Substitutions in a nanobody directed at a putative pre-16S rRNA nuclease

The target was a putative pre-16S rRNA nuclease from Candidatus Kinetoplastibacterium, possibly a single domain of it: MLQEVLLSFDYGTKKIGVGIGNTFSFIAKPLEIIFCKNNDFFARIGFLIKYWDVRMVIVGHSLDLDRKEQEITGLIYHFADQLIRRFGVKVEFVDESYSSIEAQQIVKNGNDDAIAAAIILQRYLDDLYFHGDFN
The binder was a nanobody of 117 residues, numbered sequentially along the chain, and its starting sequence was: QVQLQESGGGLVQPGGSLRLSCAASGSVSSSDIRGWYRQAPGKQREPVAISASNGRTYYAEPVKGRFTISRDNAQNKVYLQMNSLKPEDTAVYYCWLMRTGPIESSWGQGTQVTVSS

The two are predicted to dock like this:
């Protein structure tokens, strides 16, 4: 397995939480929050992808929550397509449907979407470590 | 491999209607995400309507209430009903399919829709 740096995104229409992790330590950490209001978020994402030499990104994907989250699910697919088209990265979804309560508990003392993005990435890295290419 | 073929485009008067159709063949699944994008002259391609496999839909703000996406999983087709068409709807409309394991997008060739008096 190549040692790689990965980014993760907790996509929202107002804010995008960014996590960062790697396949050296298999540890994910919050990186930043990108605010969408001034509409430079793809430029910022592109900078991060280039700076960290990222080839693969993880996007949180909730399939079964309230009506509001149903509408954002369509935008998440467009977001993923844009990441591929603009930056040539591989994109994987991590399903948050069963784990959204856990994410809320960990973020309970903050409104830091970057922490939620780190949780998404940590789950991906844990799965990769225990069930994937390293065993 | 997925192949997408659009049909139903054309010239229509303002206020008119068109129905676009997209046939999918190859390695298609009822769990694929389907949608329509459009590209007007001098603009970037942008989403118009997206349908998830579970029936959930997204519509771009300018087309809400006027356009309806639907799908026929038995025939591997997706449709875009476009009502109350306006000149600003003039664009090439692309059928789009996304697989989610692994994530890959496939595009049709596009069909021209022109709304003009």
């Amino acid at each position: 397995m190549l040692q790689e740096v990965l980014l993760s995104f907790d996509y929202g229409t107002k804010k995008i939480g960014v996590g960062i992790g790697n396949t050296f330590s298999f540890i994910a950490k919050p990186l930043e929050i990108i605010f969408c209001k001034n509409n430079d978020f793809f430029a910022r994402i592109g900078f991060l992808i280039k700076y960290w030499d990222v080839r693969m990104v993880i996007v949180g994907h909730s399939l079964d929550l309230d009506r509001k989250e149903q509408e954002i699910t369509g935008l998440i697919y467009h977001f993923a397509d844009q990441l591929i088209r603009r930056f040539g990265v591989k994109v994987e979804f991590v399903d948050e449907s069963y784990s959204s309560i856990e994410a809320q508990q960990i973020v309970k003392n903050g409104n830091d979407d970057a922490i939620a993005a780190a949780i998404i990435l940590q789950r991906y890295l844990d799965d990769l470590y225990f069930h994937g290419d390293f065993n | 491999q997925v192949q997408l073929q659009e049909s139903g485009g054309g010239l229509v008067q303002p206020g008119g209607s068109l129905r676009l159709s997209c046939a999918a063949s190859g390695s298609v699944s009822s769990s694929d995400i389907r949608g329509w994008y459009r590209q007007a002259p001098g603009k970037q391609r942008e989403p118009v309507a997206i349908s998830a496999s579970n029936g959930r839909t997204y519509y771009a703000e300018p087309v809400k209430g006027r356009f309806t996406i639907s799908r026929d999983n038995a025939q591997n087709k997706v449709y875009l009903q476009m009502n109350s068409l306006k000149p600003e709807d003039t664009a090439v409309y692309y059928c789009w399919l996304m697989r989610t394991g692994p994530i890959e997008s496939s595009w049709g060739q596009g069909t021209q829709v022109t709304v003009s008096s």

The site on the target was built mainly from helices, which supplied Q70, E71, T73, G74, L75, Y77, H78, D81, I84 and R85. Two strand residues, V91 and F93, lay at one side, and the loop residues S62, D64 and L65 completed it. It therefore offered greasy and aromatic surface (L75, Y77, I84, V91, F93) interrupted by polar and charged groups, notably D81.

In the starting model, I33 of CDR1 and A52 of CDR2 packed against the target's Y77. In CDR2, Y58 covered G74 and L75, while R56 packed on Q70 and hydrogen-bonded to the backbone of L63. The framework residues Y37 and P47 lay against H78, with a hydrogen bond from Y37. In CDR3, M98 met Y77 and D81, I103 sat among I84, V91, E92 and F93, and S105 hydrogen-bonded to D81. Every structure and every change in binding described here was computed by modelling; nothing was measured in the laboratory.

The first design carried a W to Y substitution at position 96, in CDR3, and was predicted to bind much more weakly than the parent sequence, which was kept. W96 had made only light contact with the target's Y77 and D81, and with tyrosine the model no longer settled on a reliable binding arrangement. Tyrosine is aromatic too, but smaller, so the loss may reflect a need for tryptophan's larger surface.

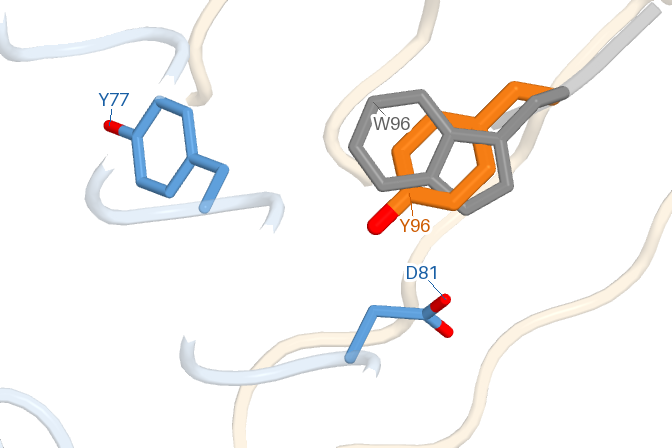
Close-up of W96Y with target residues Y77 and D81; the old side chain is gray, the new one orange and the target blue. Dashes in these pictures mark polar contacts in a single prediction; a bond that most other predictions lack is treated as absent in the text.

The next design combined two CDR2 substitutions, I to L at position 50 and Y to A at position 58. It strongly underperformed the parent sequence in silico, and the parent was retained. I50 had only grazed G74 and Y77, whereas Y58 had packed on G74 and L75; neither new residue was placed with confidence. Alanine removes the whole aromatic ring, a plausible cause, but the two substitutions were not separated here.

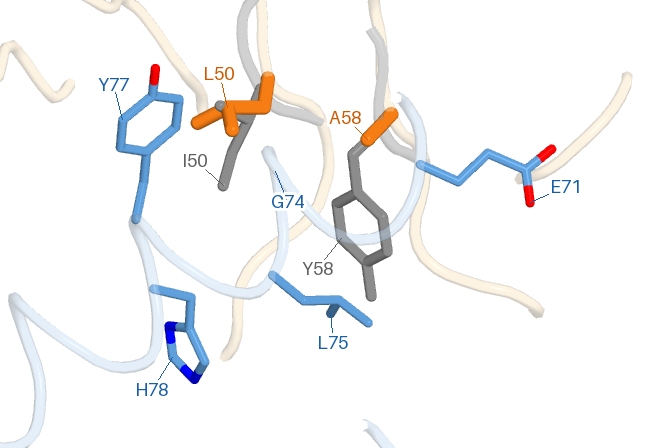
Close-up of Y58A and I50L, laid onto the earlier design's pose, with target residues E71, G74, L75, Y77 and H78.

Position 58 was then changed alone, from Y to D. Predicted affinity decreased sharply, and the parent sequence stood. The tyrosine's packing on G74 and L75 was replaced by no dependable pose. A small, charged aspartate cannot offer the broad aromatic face that had covered this partly greasy patch, which probably explains the drop.

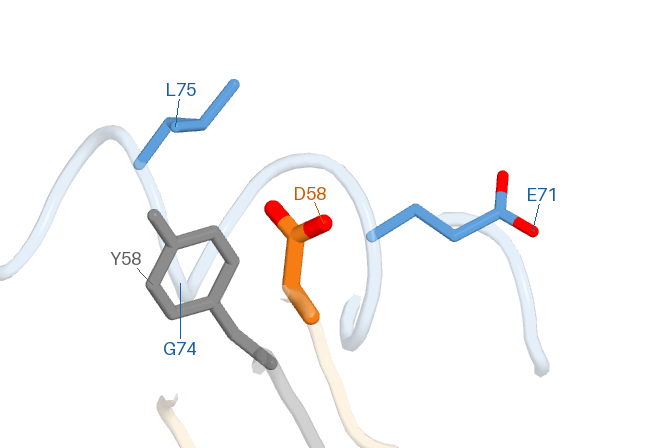
Close-up of Y58D with target residues E71, G74 and L75.

A T to L substitution at position 100, in CDR3, was predicted to bind better than the parent sequence and became the new parent. T100 had brushed against the target's F93; L100 packed on it properly. Leucine is larger and more hydrophobic than threonine, so it likely suited the aromatic ring better.

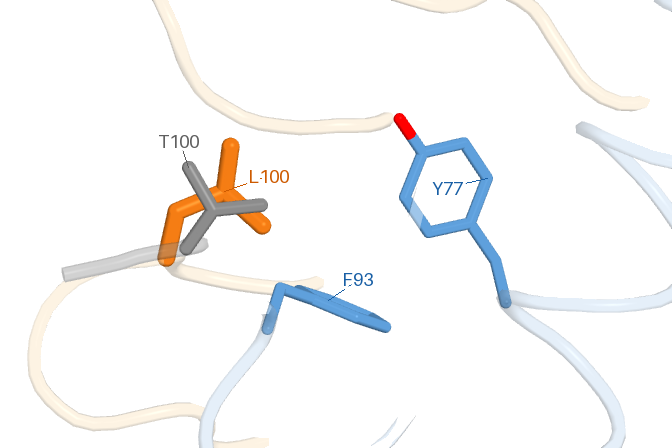
Close-up of T100L with target residues Y77 and F93.

With L100 in place, I was changed to V at position 103, also in CDR3. This design outperformed its parent by a large margin in silico and was carried forward. The gain did not come with more contacts at the position itself: I103 had packed on I84, V91, E92 and F93, while V103 was listed against V91 and F93 only. M98 gained packing on F93. Valine is slightly smaller and still hydrophobic, so relief of crowding is possible, though the contacts do not demonstrate it.

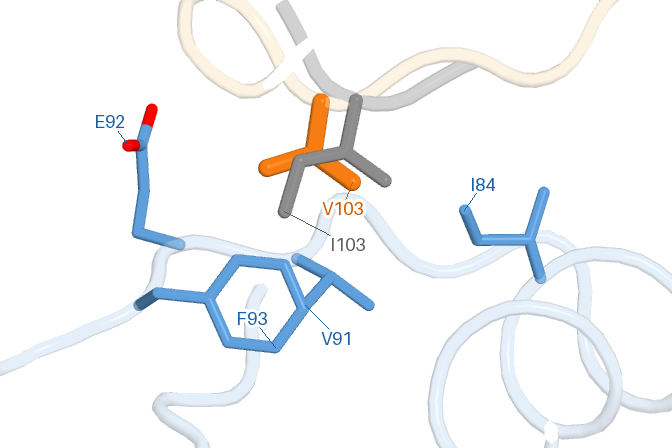
Close-up of I103V with target residues I84, V91, E92 and F93.

Position 96 was revisited with a W to K substitution. The design was predicted to bind far worse, and the parent sequence was unchanged. W96 now packed on Y77 and D81, and lysine gave no trustworthy pose in its place. Lysine's positive charge might have been expected to suit D81, but it evidently did not make up for the lost aromatic surface in the model.

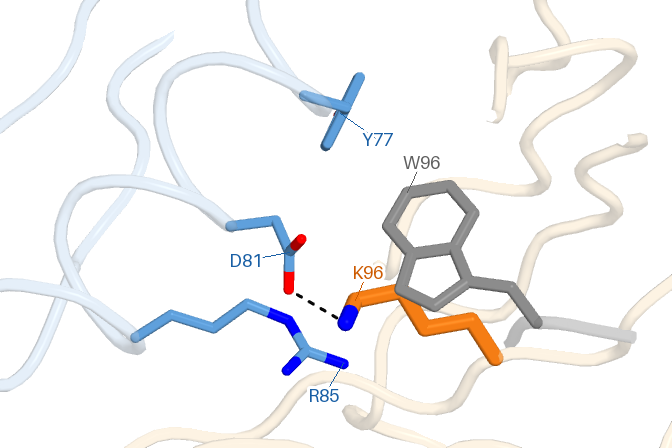
Close-up of W96K with target residues Y77, D81 and R85.

Two substitutions were then made together, R to H at position 56 in CDR2 and M to L at position 98 in CDR3. The pair was predicted to bind more tightly than the parent sequence and replaced it. R56 had hydrogen-bonded to T73 and to the backbone of D64 while packing on L65, Q70 and T73; H56 kept the T73 hydrogen bond and the packing on Q70 and T73. L98 retained contact with Y77 and D81 but not with A80 or F93. Elsewhere, W96 gained a hydrogen bond to D81 and Y58 lost its packing on G74. With more contacts lost than gained, the list does not account for the improvement, nor can it be assigned to either substitution.

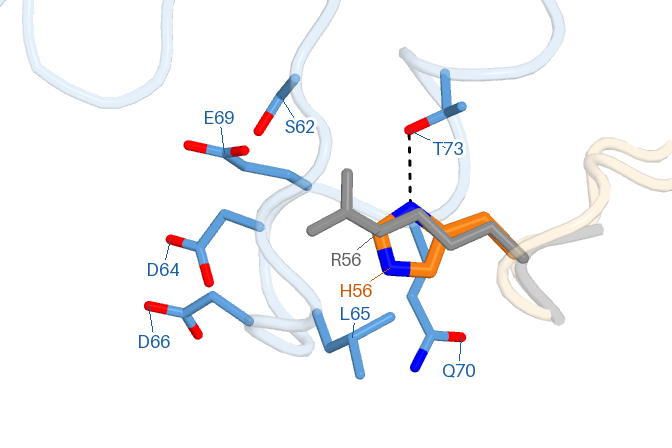
Close-up of R56H with target residues S62, D64, L65, D66, E69, Q70 and T73.

An S to I substitution at position 105, near the end of CDR3, gave a design predicted to bind much more weakly, so the parent sequence remained. S105 had hydrogen-bonded to the target's D81. Isoleucine cannot form that bond with its side chain and is much bulkier, and the model found no convincing pose for it.

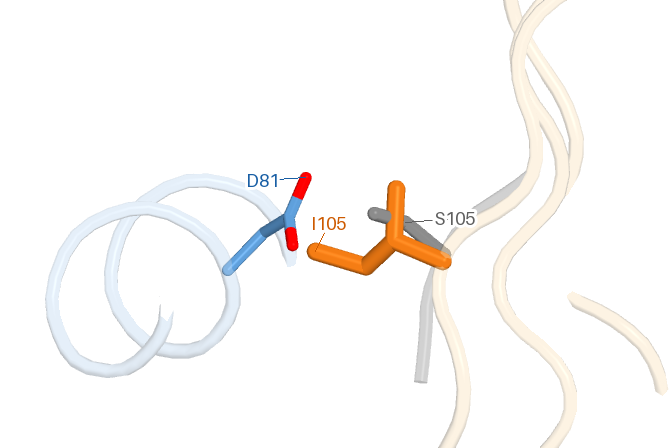
Close-up of S105I, laid onto the earlier design's pose, with target residue D81.

The following design paired I to W at position 33, in CDR1, with A to F at position 52, in CDR2. Its predicted affinity was far below that of the parent sequence, which was kept. I33 had packed on Y77, and A52 had lightly touched T73 and Y77; neither aromatic replacement was confidently placed. Both are much larger than the residues they replaced, so crowding is a reasonable suspicion, but the pair does not show which one mattered.

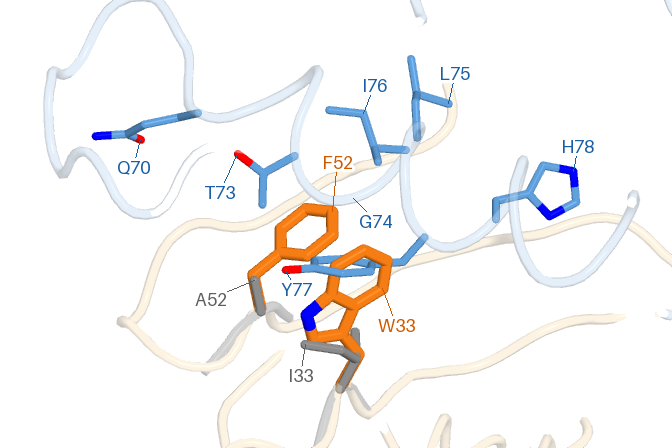
Close-up of I33W and A52F, laid onto the earlier design's pose, with target residues Q70, T73, G74, L75, I76, Y77 and H78.

Position 33 was next tested alone, with I changed to Y. This design also underperformed greatly in silico, leaving the parent sequence in place. The packing of I33 on Y77 gave way to an unreliable pose. Here a larger aromatic residue was harmful by itself, consistent with limited room beside Y77.

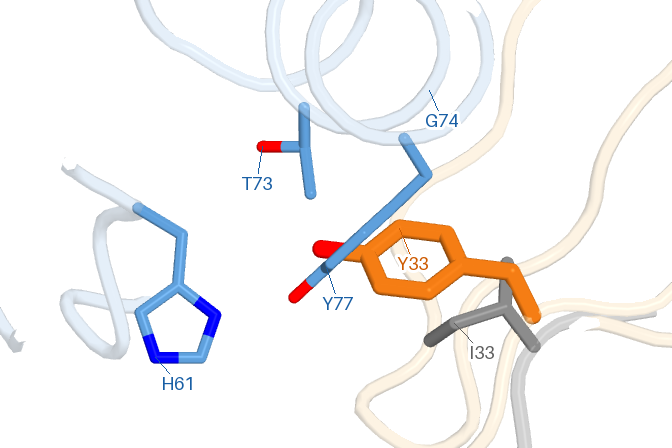
Close-up of I33Y, laid onto the earlier design's pose, with target residues H61, T73, G74 and Y77.

An L to M substitution at position 100 left predicted affinity about the same, and the parent sequence was retained. L100 had packed on Y77 and F93, and M100 did likewise. Both side chains are hydrophobic and similar in size, which fits the unchanged prediction.

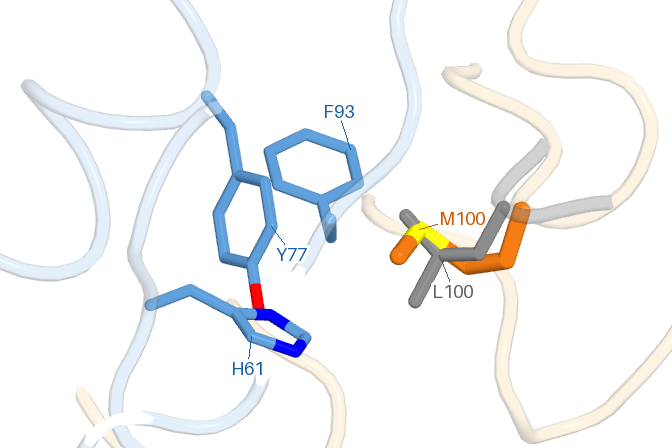
Close-up of L100M with target residues H61, Y77 and F93.

Y to F at position 58 and S to R at position 105 were introduced together. The result was predicted to bind much worse than the parent sequence, which stayed. Y58 had packed on L75 and S105 had hydrogen-bonded to D81; both replacements lacked a dependable pose. Arginine's charge is opposite to that of D81, yet its bulk may not have been accommodated, as with isoleucine earlier. The effect of phenylalanine could not be isolated.

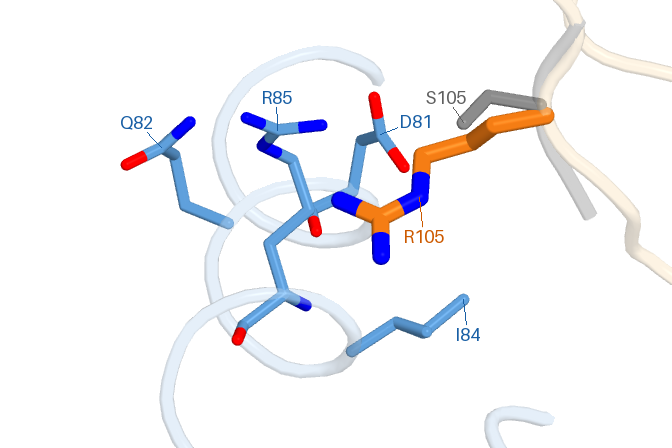
Close-up of S105R, laid onto the earlier design's pose, with target residues D81, Q82, I84 and R85.

Returning V to I at position 103 caused a large predicted loss of affinity, and V103 was kept. Both residues packed on I84, V91 and F93, and Y58 even regained packing on G74. The contacts therefore do not explain the result, although it agrees with the earlier preference for valine over isoleucine.

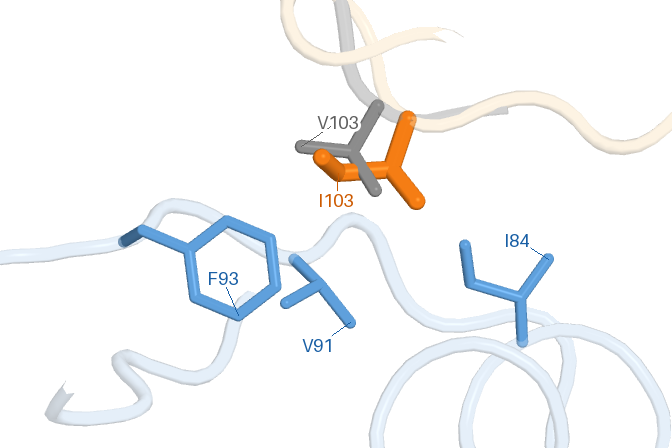
Close-up of V103I with target residues I84, V91 and F93.

Another CDR2 pair joined A to F at position 52 with Y to L at position 59. It was predicted to bind far more weakly, and the parent sequence was not replaced. A52 had touched T73 and Y77 only lightly, Y59 had no steady contact with the target, and the model placed neither new side chain reliably. The bulk of phenylalanine may again have been a problem, but Y59L could have contributed.

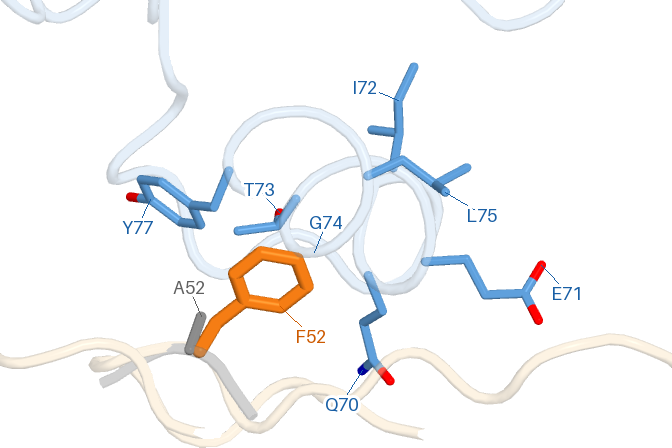
Close-up of A52F, laid onto the earlier design's pose, with target residues Q70, E71, I72, T73, G74, L75 and Y77.

An L to Q substitution at position 98 was predicted to reduce binding severely, so leucine was retained. L98 had packed on Y77 and D81, whereas glutamine had no credible pose. Its polar side chain was probably a poor substitute for a hydrophobic one beside Y77.

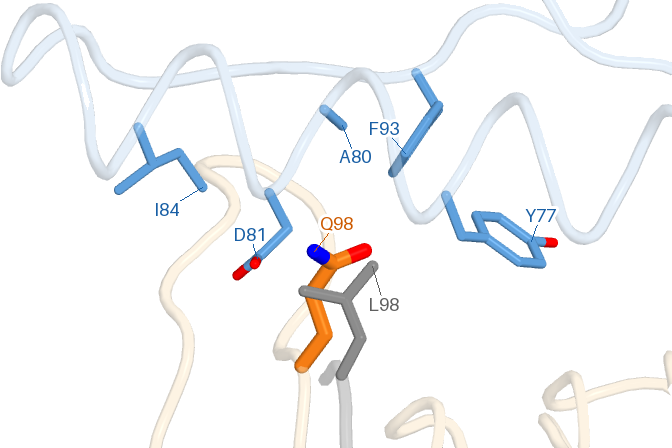
Close-up of L98Q with target residues Y77, A80, D81, I84 and F93.

Finally, H was changed to S at position 56. Predicted affinity was essentially unchanged, and the parent sequence was kept. H56 had packed on Q70 and T73 and hydrogen-bonded to T73; S56 packed on Q70 alone. The contacts with T73 thus seemed to add little in the model.

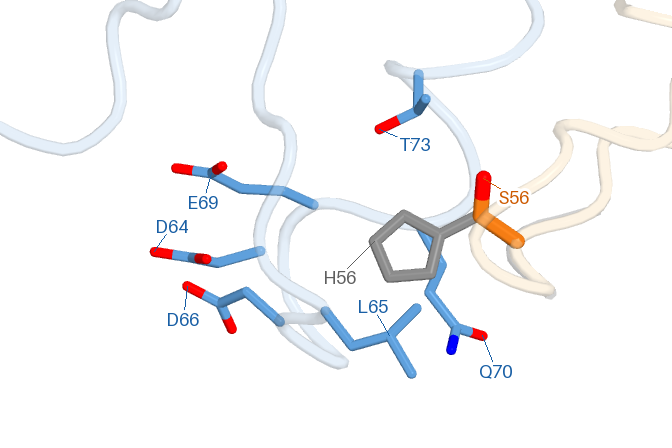
Close-up of H56S with target residues D64, L65, D66, E69, Q70 and T73.

The best design overall carried R56H, M98L, T100L and I103V, and was predicted to bind far more tightly than the starting sequence: QVQLQESGGGLVQPGGSLRLSCAASGSVSSSDIRGWYRQAPGKQREPVAISASNGHTYYAEPVKGRFTISRDNAQNKVYLQMNSLKPEDTAVYYCWLLRLGPVESSWGQGTQVTVSS

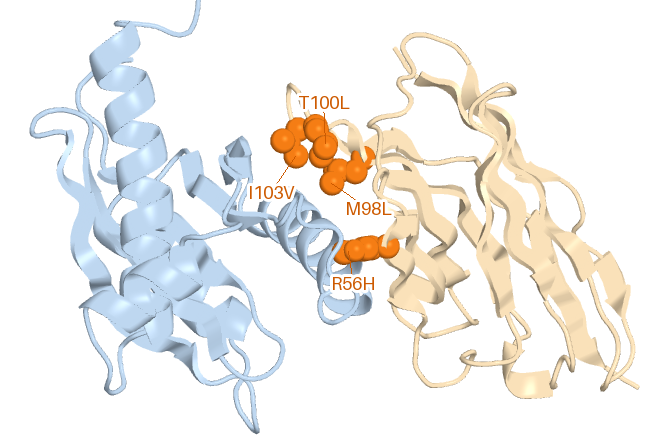
The whole final complex, with the target pale blue, the binder pale orange and the side chains that differ from the start shown as orange spheres.

For this target, the predictions favored a CDR3 that set hydrophobic side chains against Y77, I84, V91 and F93. Position 100 called for a hydrophobic residue, leucine or methionine, and position 103 for valine rather than isoleucine. Position 98 accepted leucine but not glutamine. Tryptophan was preferred at position 96, where neither tyrosine nor lysine sufficed, and a small serine at position 105 beside D81, where isoleucine failed alone and arginine failed in a pair. In CDR2, tyrosine at position 58 was favored over aspartate; alanine and phenylalanine there were tried only in combinations. Position 56 was tolerant, with histidine and serine predicted to be equivalent. Isoleucine at position 33 was better left without a larger aromatic replacement, and phenylalanine at position 52 looked unwise, though it was never tested alone. Overall, the predictions advised against adding bulk beside Y77 from positions 33 and 52, and against trading the greasy or aromatic contacts of CDR3 for polar or charged ones.